# A minibinder on the helical face of a BMC domain

A phenylalanine sits at the start of a helix on this target, a BMC domain-containing protein. Beside it runs a strip of valines and leucines, rimmed by charged residues. All structures and binding outcomes described here came from a model, and none was measured.

Target sequence: MINLRQSAIGVLEVSYFANTVVVVDQALKAAQVELVSCHKRLGGKMCHTVLAGSTSGVEAAMEAARAAGRIVGEHNVKVAVTISNPHPQVLKLLNMIESHEAEKAAAGEKQTAADHKTGENPRDLKRERRTKNGRGN

Starting 69-residue minibinder: SEEIMEEAVEVIEKYGLEGDPQMRIFKEYRERVLSAIRRGDDSRRVRNLFKLLQMLAENILESVEEMLN

Modelled complex:
Amino acid sequence: MINLRQSAIGVLEVSYFANTVVVVDQALKAAQVELVSCHKRLGGKMCHTVLAGSTSGVEAAMEAARAAGRIVGEHNVKVAVTISNPHPQVLKLLNMIESHEAEKAAAGEKQTAADHKTGENPRDLKRERRTKNGRGN
Amino acid sequence: SEEIMEEAVEVIEKYGLEGDPQMRIFKEYRERVLSAIRRGDDSRRVRNLFKLLQMLAENILESVEEMLN
Repeated sequence: MINLRQSAIGVLEVSYFANTVVVVDQALKAAQVELVSCHKRLGGKMCHTVLAGSTSGVEAAMEAARAAGRIVGEHNVKVAVTISNPHPQVLKLLNMIESHEAEKAAAGEKQTAADHKTGENPRDLKRERRTKNGRGN
Repeated sequence: SEEIMEEAVEVIEKYGLEGDPQMRIFKEYRERVLSAIRRGDDSRRVRNLFKLLQMLAENILESVEEMLN
């Protein structure tokens, strides 16, 4: 969720999701920014990530993200840019993207909670099965 | 949630996928974040890394399911 007091966003495009974790970690170490969203694309080969915070915080985070290219390969950090004072419509769009990601997480959580074993076998509550087949388990 | 990360680890280990750099990075960061939480670290960095790892766990589970089909 983007805080209404946030004055900047940082946009990252990083090859491969695992590289994104490393890059985002470096950015989070460098500044007090919040993860807004992360969308995997191309089967996880490209990730579009948005961070939010103060203008100076986001700038520091983007500098750290670009420097993380030394760790993940410079060509894997394709975009690391700051957008100051994003227009309210931009923030509204980003909140819509965040809601979409939350819906996907909730769908996975509901599928886990719908497992037969949660109410009938207390000893198996931890052992929830993730299943794609049938979705109606 | 933490459950989806546990499931991802179980799948990685069951199918011997630790040779994949993405799997190693996931497991390493999961251990770092959970260790930090156990020590009482509730920082913004740790919470945000936890959220990101949940998304990666979903990606891992989907990729393994595709591999099995």

The binder met this surface with its second and third helices. Its Leu52, Met55, Leu56 and Asn59 gathered around that phenylalanine, the target's Phe17, while its Tyr29 and Arg45 engaged the target's Asp25. Each candidate was made from the working design, the best up to that point, and compared with it.

## The hydrophobic strip and its border

The first candidate, L49A, was predicted to impair binding severely. Leu49, on the binder's third helix, had rested against the target's Asp25 and Leu28, and with alanine the model found no reliable placement. A methyl group probably left too much of that space empty.

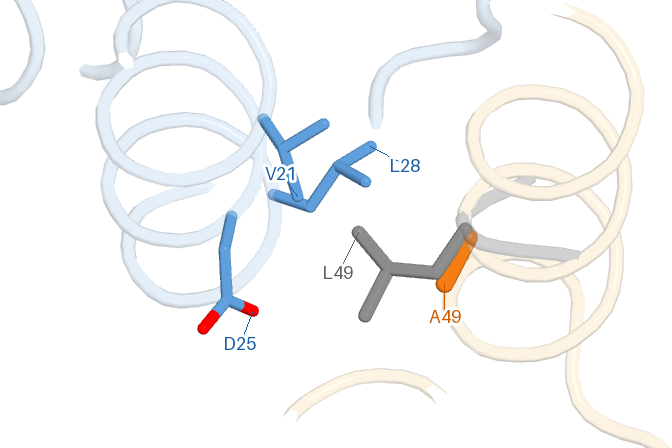
L49A overlaid on the earlier pose, with the old side chain gray, the new one orange, and target Val21, Asp25 and Leu28 blue. Only one of the repeated predictions is pictured each time, with dashes for its possible hydrogen bonds; the discussion ignores those that don't recur across predictions.

Q22E/M55F scored level with the working design and was not kept. On the second helix, Gln22 had hydrogen-bonded to the backbone of target Ala18; glutamate bonded to the Phe17 backbone too, and touched Tyr16. Phe55 exchanged methionine's contact with target Phe17 for Leu35, retaining Cys38. The binder's Glu62 lost its salt bridge to Lys40, so gains and losses may have cancelled.

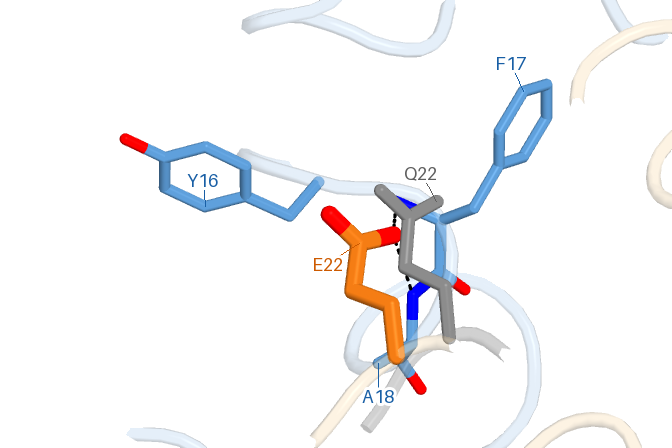
Q22E beside target Tyr16, Phe17 and Ala18.

I25P was expected to be a weaker binder. Proline still touched target Ala18, as isoleucine had, but the binder moved. Since proline lacks a backbone amide hydrogen, strain in the second helix is a plausible cause.

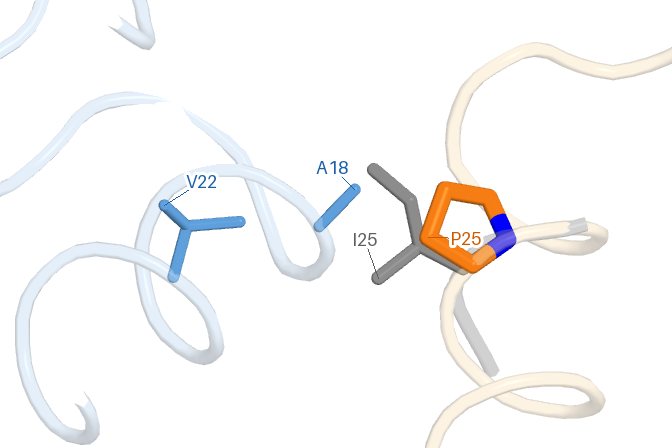
I25P near target Ala18 and Val22.

L52I scored far below the working design. Leu52 had occupied the center of the interface, among the target's Phe17, Val21, Val24, Leu35 and Cys38, and its isomer gave no trustworthy complex. Isoleucine branches closer to the backbone, which suggests that this hollow selects for shape as well as hydrophobicity.

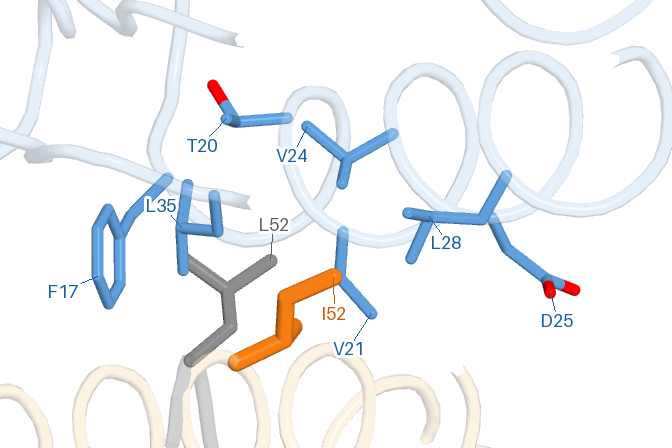
L52I overlaid on the earlier pose, among target residues including Phe17, Val21, Val24 and Leu35.

With L56P, predicted binding was also badly impaired. Leu56 had leaned on target Phe17, and the proline variant could not be docked with confidence. A proline here probably distorted the third helix only a turn from the binder's Leu52.

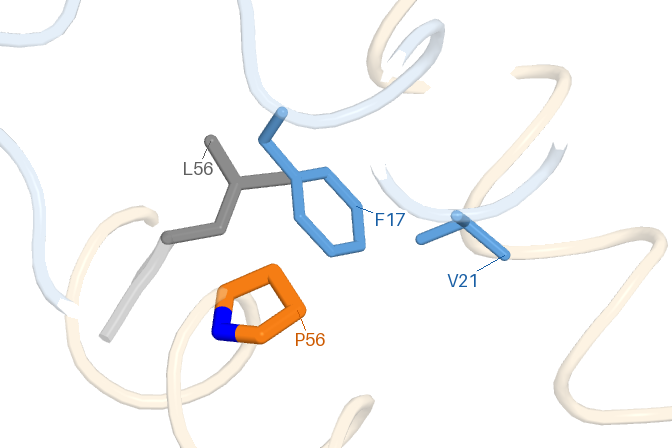
L56P next to target Phe17 and Val21.

## The polar rim

K51R/E65S left predicted binding about where it was. Lys51 had lain against target Leu35; arginine kept that contact, hydrogen-bonded to its backbone and formed a salt bridge with Glu98. Position 65 had no lasting partner before or after, and the binder's Met55 left Cys38. The added polar bonds brought no net gain, and the starting design stayed in place.

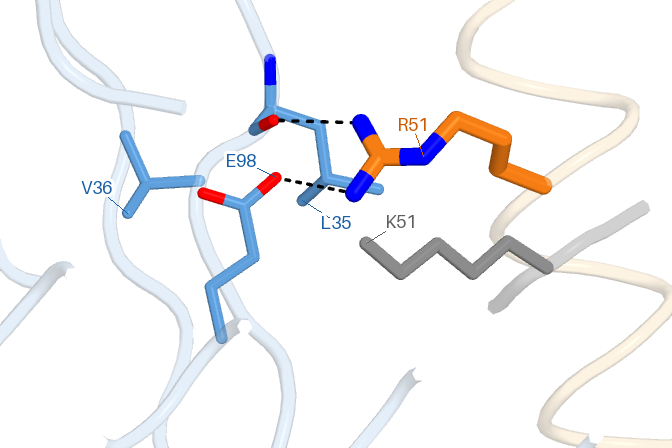
K51R with target Leu35, Val36 and Glu98.

The candidate E7L/Y29L was expected to be a much weaker binder, and its position on the target was uncertain. Glu7, on the first helix, had made no steady contact, whereas Tyr29 had covered target Val21 and Val22 and hydrogen-bonded to Asp25. Leucine has neither the ring nor the hydroxyl, making it the likelier culprit, though the edits were not separated.

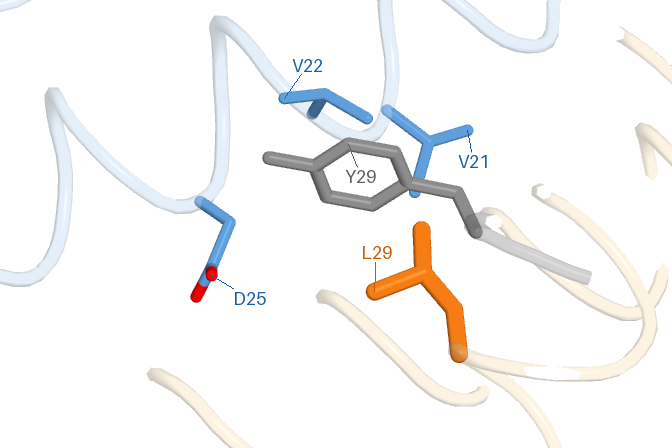
Y29L facing target Val21, Val22 and Asp25.

Y29E/E62K was predicted to impair binding, though less drastically. Glu29 held only target Val21, and put an acid near Asp25 where the hydrogen bond had been. Lys62 gave up glutamate's salt bridge to target Lys40. Either charge change could have hurt, and new contacts from the binder's Gln22 and Ile60 to Phe17 did not compensate.

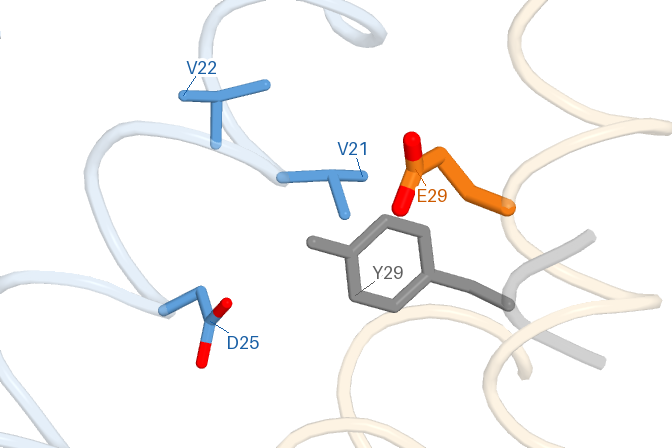
Y29E beside target Val21, Val22 and Asp25.

## The glycine loop and the periphery

N59Y was predicted to improve binding and became the working design. Asn59, late in the third helix, had touched target Phe17 and Lys40. Tyrosine stayed against Lys40 and extended to a loop, lying on Gly44 and hydrogen-bonding to the Gly43 backbone. Glycines leave the main chain exposed, which probably suited a flat ring with this reach.

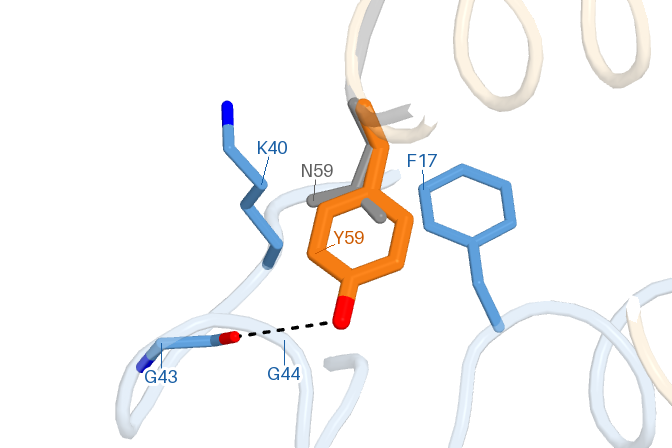
N59Y with target Phe17, Lys40, Gly43 and Gly44.

Adding I4Y made no appreciable difference to predicted binding. Neither side chain at this first-helix position held onto the target. The binder resettled, bringing its Leu53 against Val21 and its Met55 against Leu35, without evident benefit.

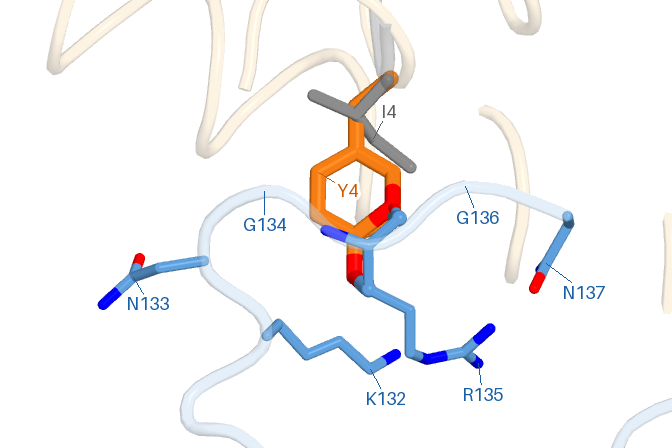
I4Y, with the old binder overlaid on the new pose, and target residues Lys132 through Asn137.

E7Q likewise scored alongside the working design. Glu7 had only grazed target Leu125, and glutamine had no persistent partner, so the charge on this part of the first helix seemed to matter little. Neither first-helix edit was retained.

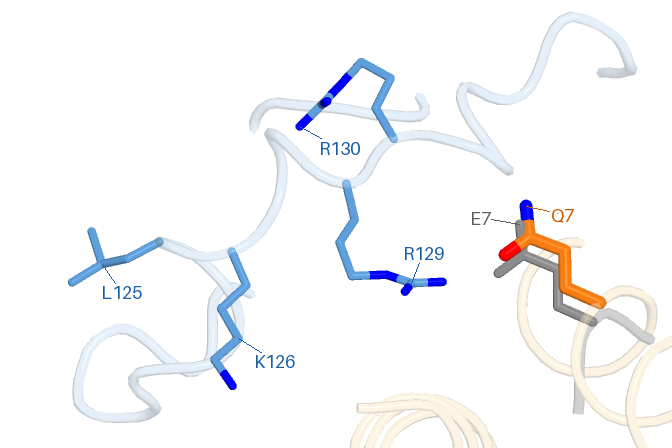
E7Q and target Leu125, Lys126, Arg129 and Arg130.

## The helix tip and the strand edge

Q22P was expected to be a far weaker binder. Gln22 had touched target Tyr16 and Ala18 and hydrogen-bonded to the Ala18 backbone. Proline sat against Phe17 and Ala18 but offered no such bond, and it may also have disturbed the binder's second helix.

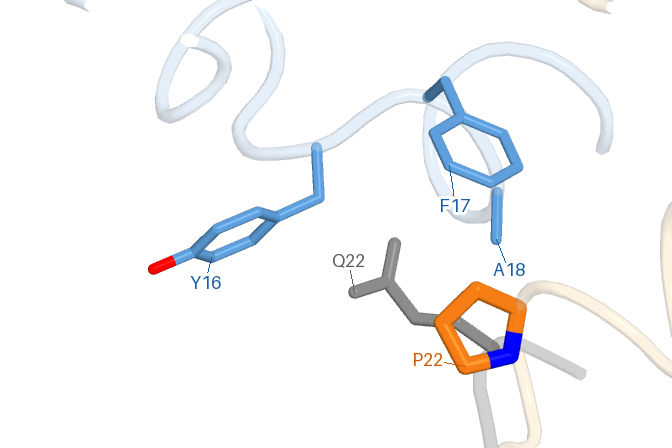
Q22P at target Tyr16, Phe17 and Ala18.

K51E scored above the working design and was carried forward with N59Y. Lys51 had by now been touching target Leu35 and pairing with Glu98, while glutamate made no steady contact. The binder shifted, its Arg44, Arg47 and Asn48 all losing interactions with target Glu34. These losses do not explain the gain, although, as with arginine here, a bridge to Glu98 appeared to be worth little.

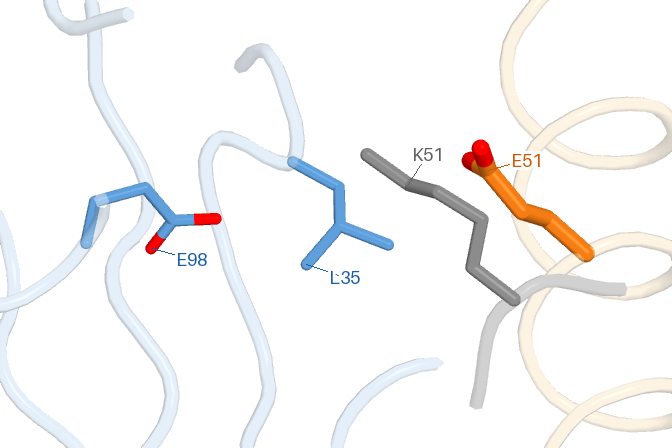
K51E with target Leu35 and Glu98.

Q22D was predicted to impair binding sharply. Aspartate preserved the hydrogen bonds that glutamine now made to the backbone of target Phe17 and Ala18, but exchanged side-chain contact with Tyr16 for Phe17. Elsewhere, the binder's Met55 left Phe17 and its Leu56 left Ala18, while its Arg44 gained a salt bridge to Glu34. The shorter side chain may have drawn the binder into a position that suited those hydrophobic neighbors poorly.

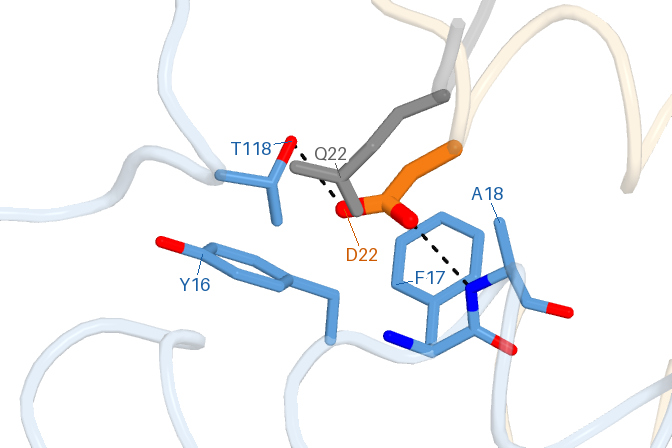
Q22D near target Tyr16, Phe17, Ala18 and Thr118.

Y59F/V64I was expected to bind about as well as the working design and was set aside. Phenylalanine touched target Phe17, Lys40 and Gly44, as tyrosine did in that design, and also Gly43. Position 64 stayed off the interface. This suggested that the ring mattered more at position 59 than the hydroxyl.

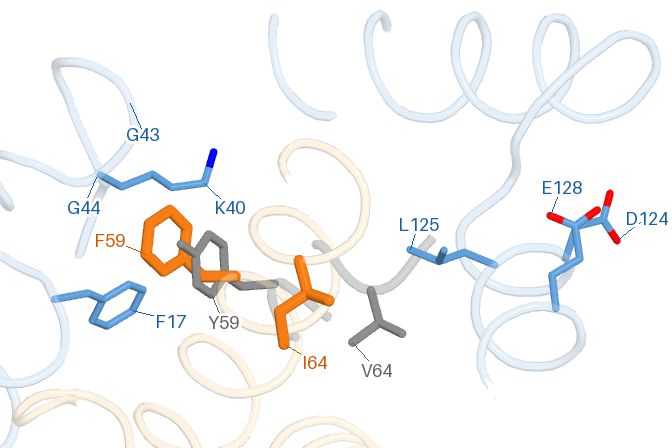
Y59F/V64I with target residues including Phe17, Lys40, Gly43, Gly44 and Leu125.

L17D/N48F scored below the working design. The binder's position 17, in a loop, had no steady contact in either form. Phe48 retained asparagine's contacts with target Leu28 and Leu35 and added Glu34, but its ring could not hydrogen-bond to that strand as Asn48 had in the starting design. The cost could have come from there or from an effect of the loop edit on the binder's fold.

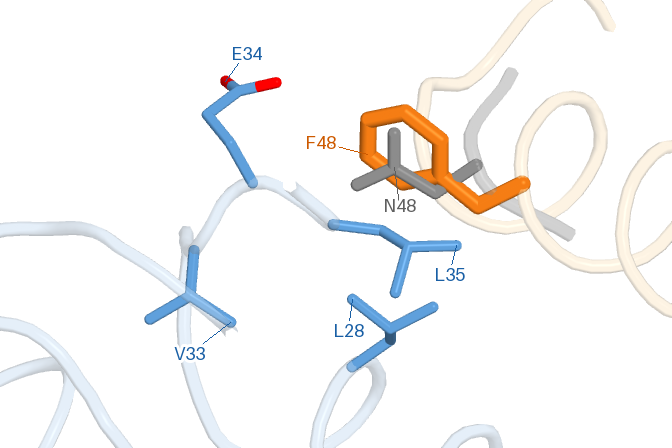
N48F against target Leu28, Val33, Glu34 and Leu35.

## Around Phe17 and along the third helix

Q22D/L56E was expected to be a stronger binder, and both edits joined the working design. Asp22 again bonded to the backbone of target Phe17 and Ala18. Glu56 gave up leucine's contact with Ala18, but stayed on Phe17 and formed a salt bridge with Lys40. The binder's Arg44 gained backbone hydrogen bonds to Leu28 and Ala31, while its Ile25 and Tyr29 left Val22 and its Met55 left Phe17.

Because Q22D alone had fared so poorly in the same background, L56E accounted for the reversal, perhaps by anchoring the shifted binder to Lys40. L56E was never tried alone, so whether it needed Asp22 remained open.

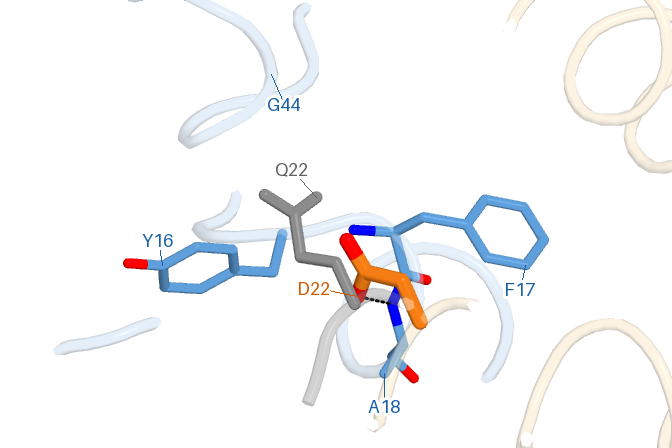
Q22D beside target Tyr16, Phe17, Ala18 and Gly44.

D22Q/N48H scored far below this new working design. Gln22 kept the backbone bonds and returned to target Tyr16 and Ala18, and His48 reproduced asparagine's contacts, including hydrogen bonds to Glu34 and the Leu35 backbone. The binder's Arg44 lost its bond to Leu28, but such small changes hardly explain the drop. Histidine's bulk, or a dependence of Glu56 on Asp22, might have been responsible.

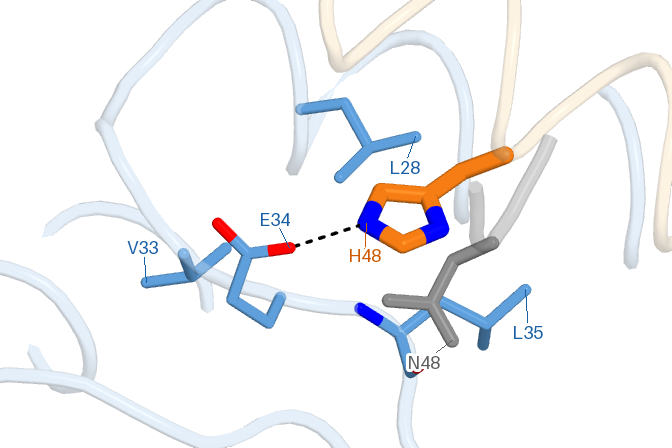
N48H with target Leu28, Val33, Glu34 and Leu35.

N69Q neither improved nor impaired predicted binding and was not adopted. This C-terminal residue of the binder made no lasting target contact as either amide.

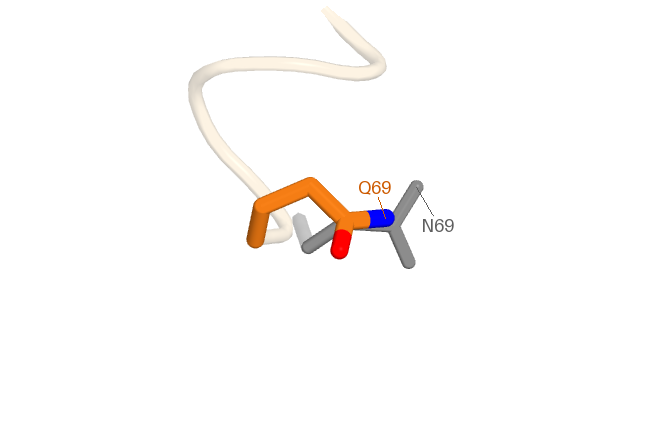
N69Q, with the old binder overlaid on the new pose and no target residue near enough to draw.

## What the target asks of a binder

The best design carried Q22D/K51E/L56E/N59Y. It was expected to be a much stronger binder than the starting design, and its interface was modelled with confidence.

Final sequence: SEEIMEEAVEVIEKYGLEGDPDMRIFKEYRERVLSAIRRGDDSRRVRNLFELLQMEAEYILESVEEMLN

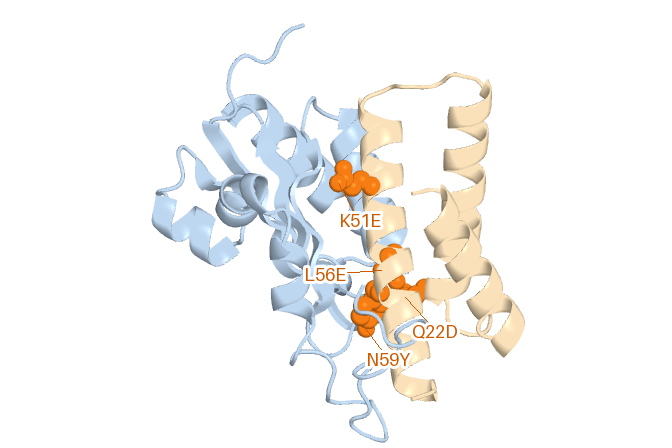
The final complex, with the target pale blue, the binder pale orange and the side chains that differ from the start as orange spheres.

The predictions favored a closely fitted hydrophobic center, with binder Leu52 in the hollow between target Phe17 and Leu35, and Leu49 against Leu28. On the rim they favored Tyr29, whose ring covered target Val21 while its hydroxyl met Asp25, and a small amide at position 48 beside Glu34 and Leu35, although both positions were only changed in paired edits. The binder's Arg44 and Arg45 bonded to the target's backbone and Asp25, respectively, but were never varied.

The predicted gains came at the edges: an aromatic ring at binder position 59 against the glycine loop, glutamate at 51 for unclear reasons, and Glu56 reaching target Lys40 while Asp22 held the backbone of Phe17 and Ala18. Those last two are best kept together.

The predictions argued against proline at binder positions 22, 25 and 56, shrinking Leu49, reshaping Leu52, introducing Asp22 while Leu56 remains and, more tentatively, replacing Tyr29 or putting a ring at 48. Single edits to the first helix and the C-terminus offered little.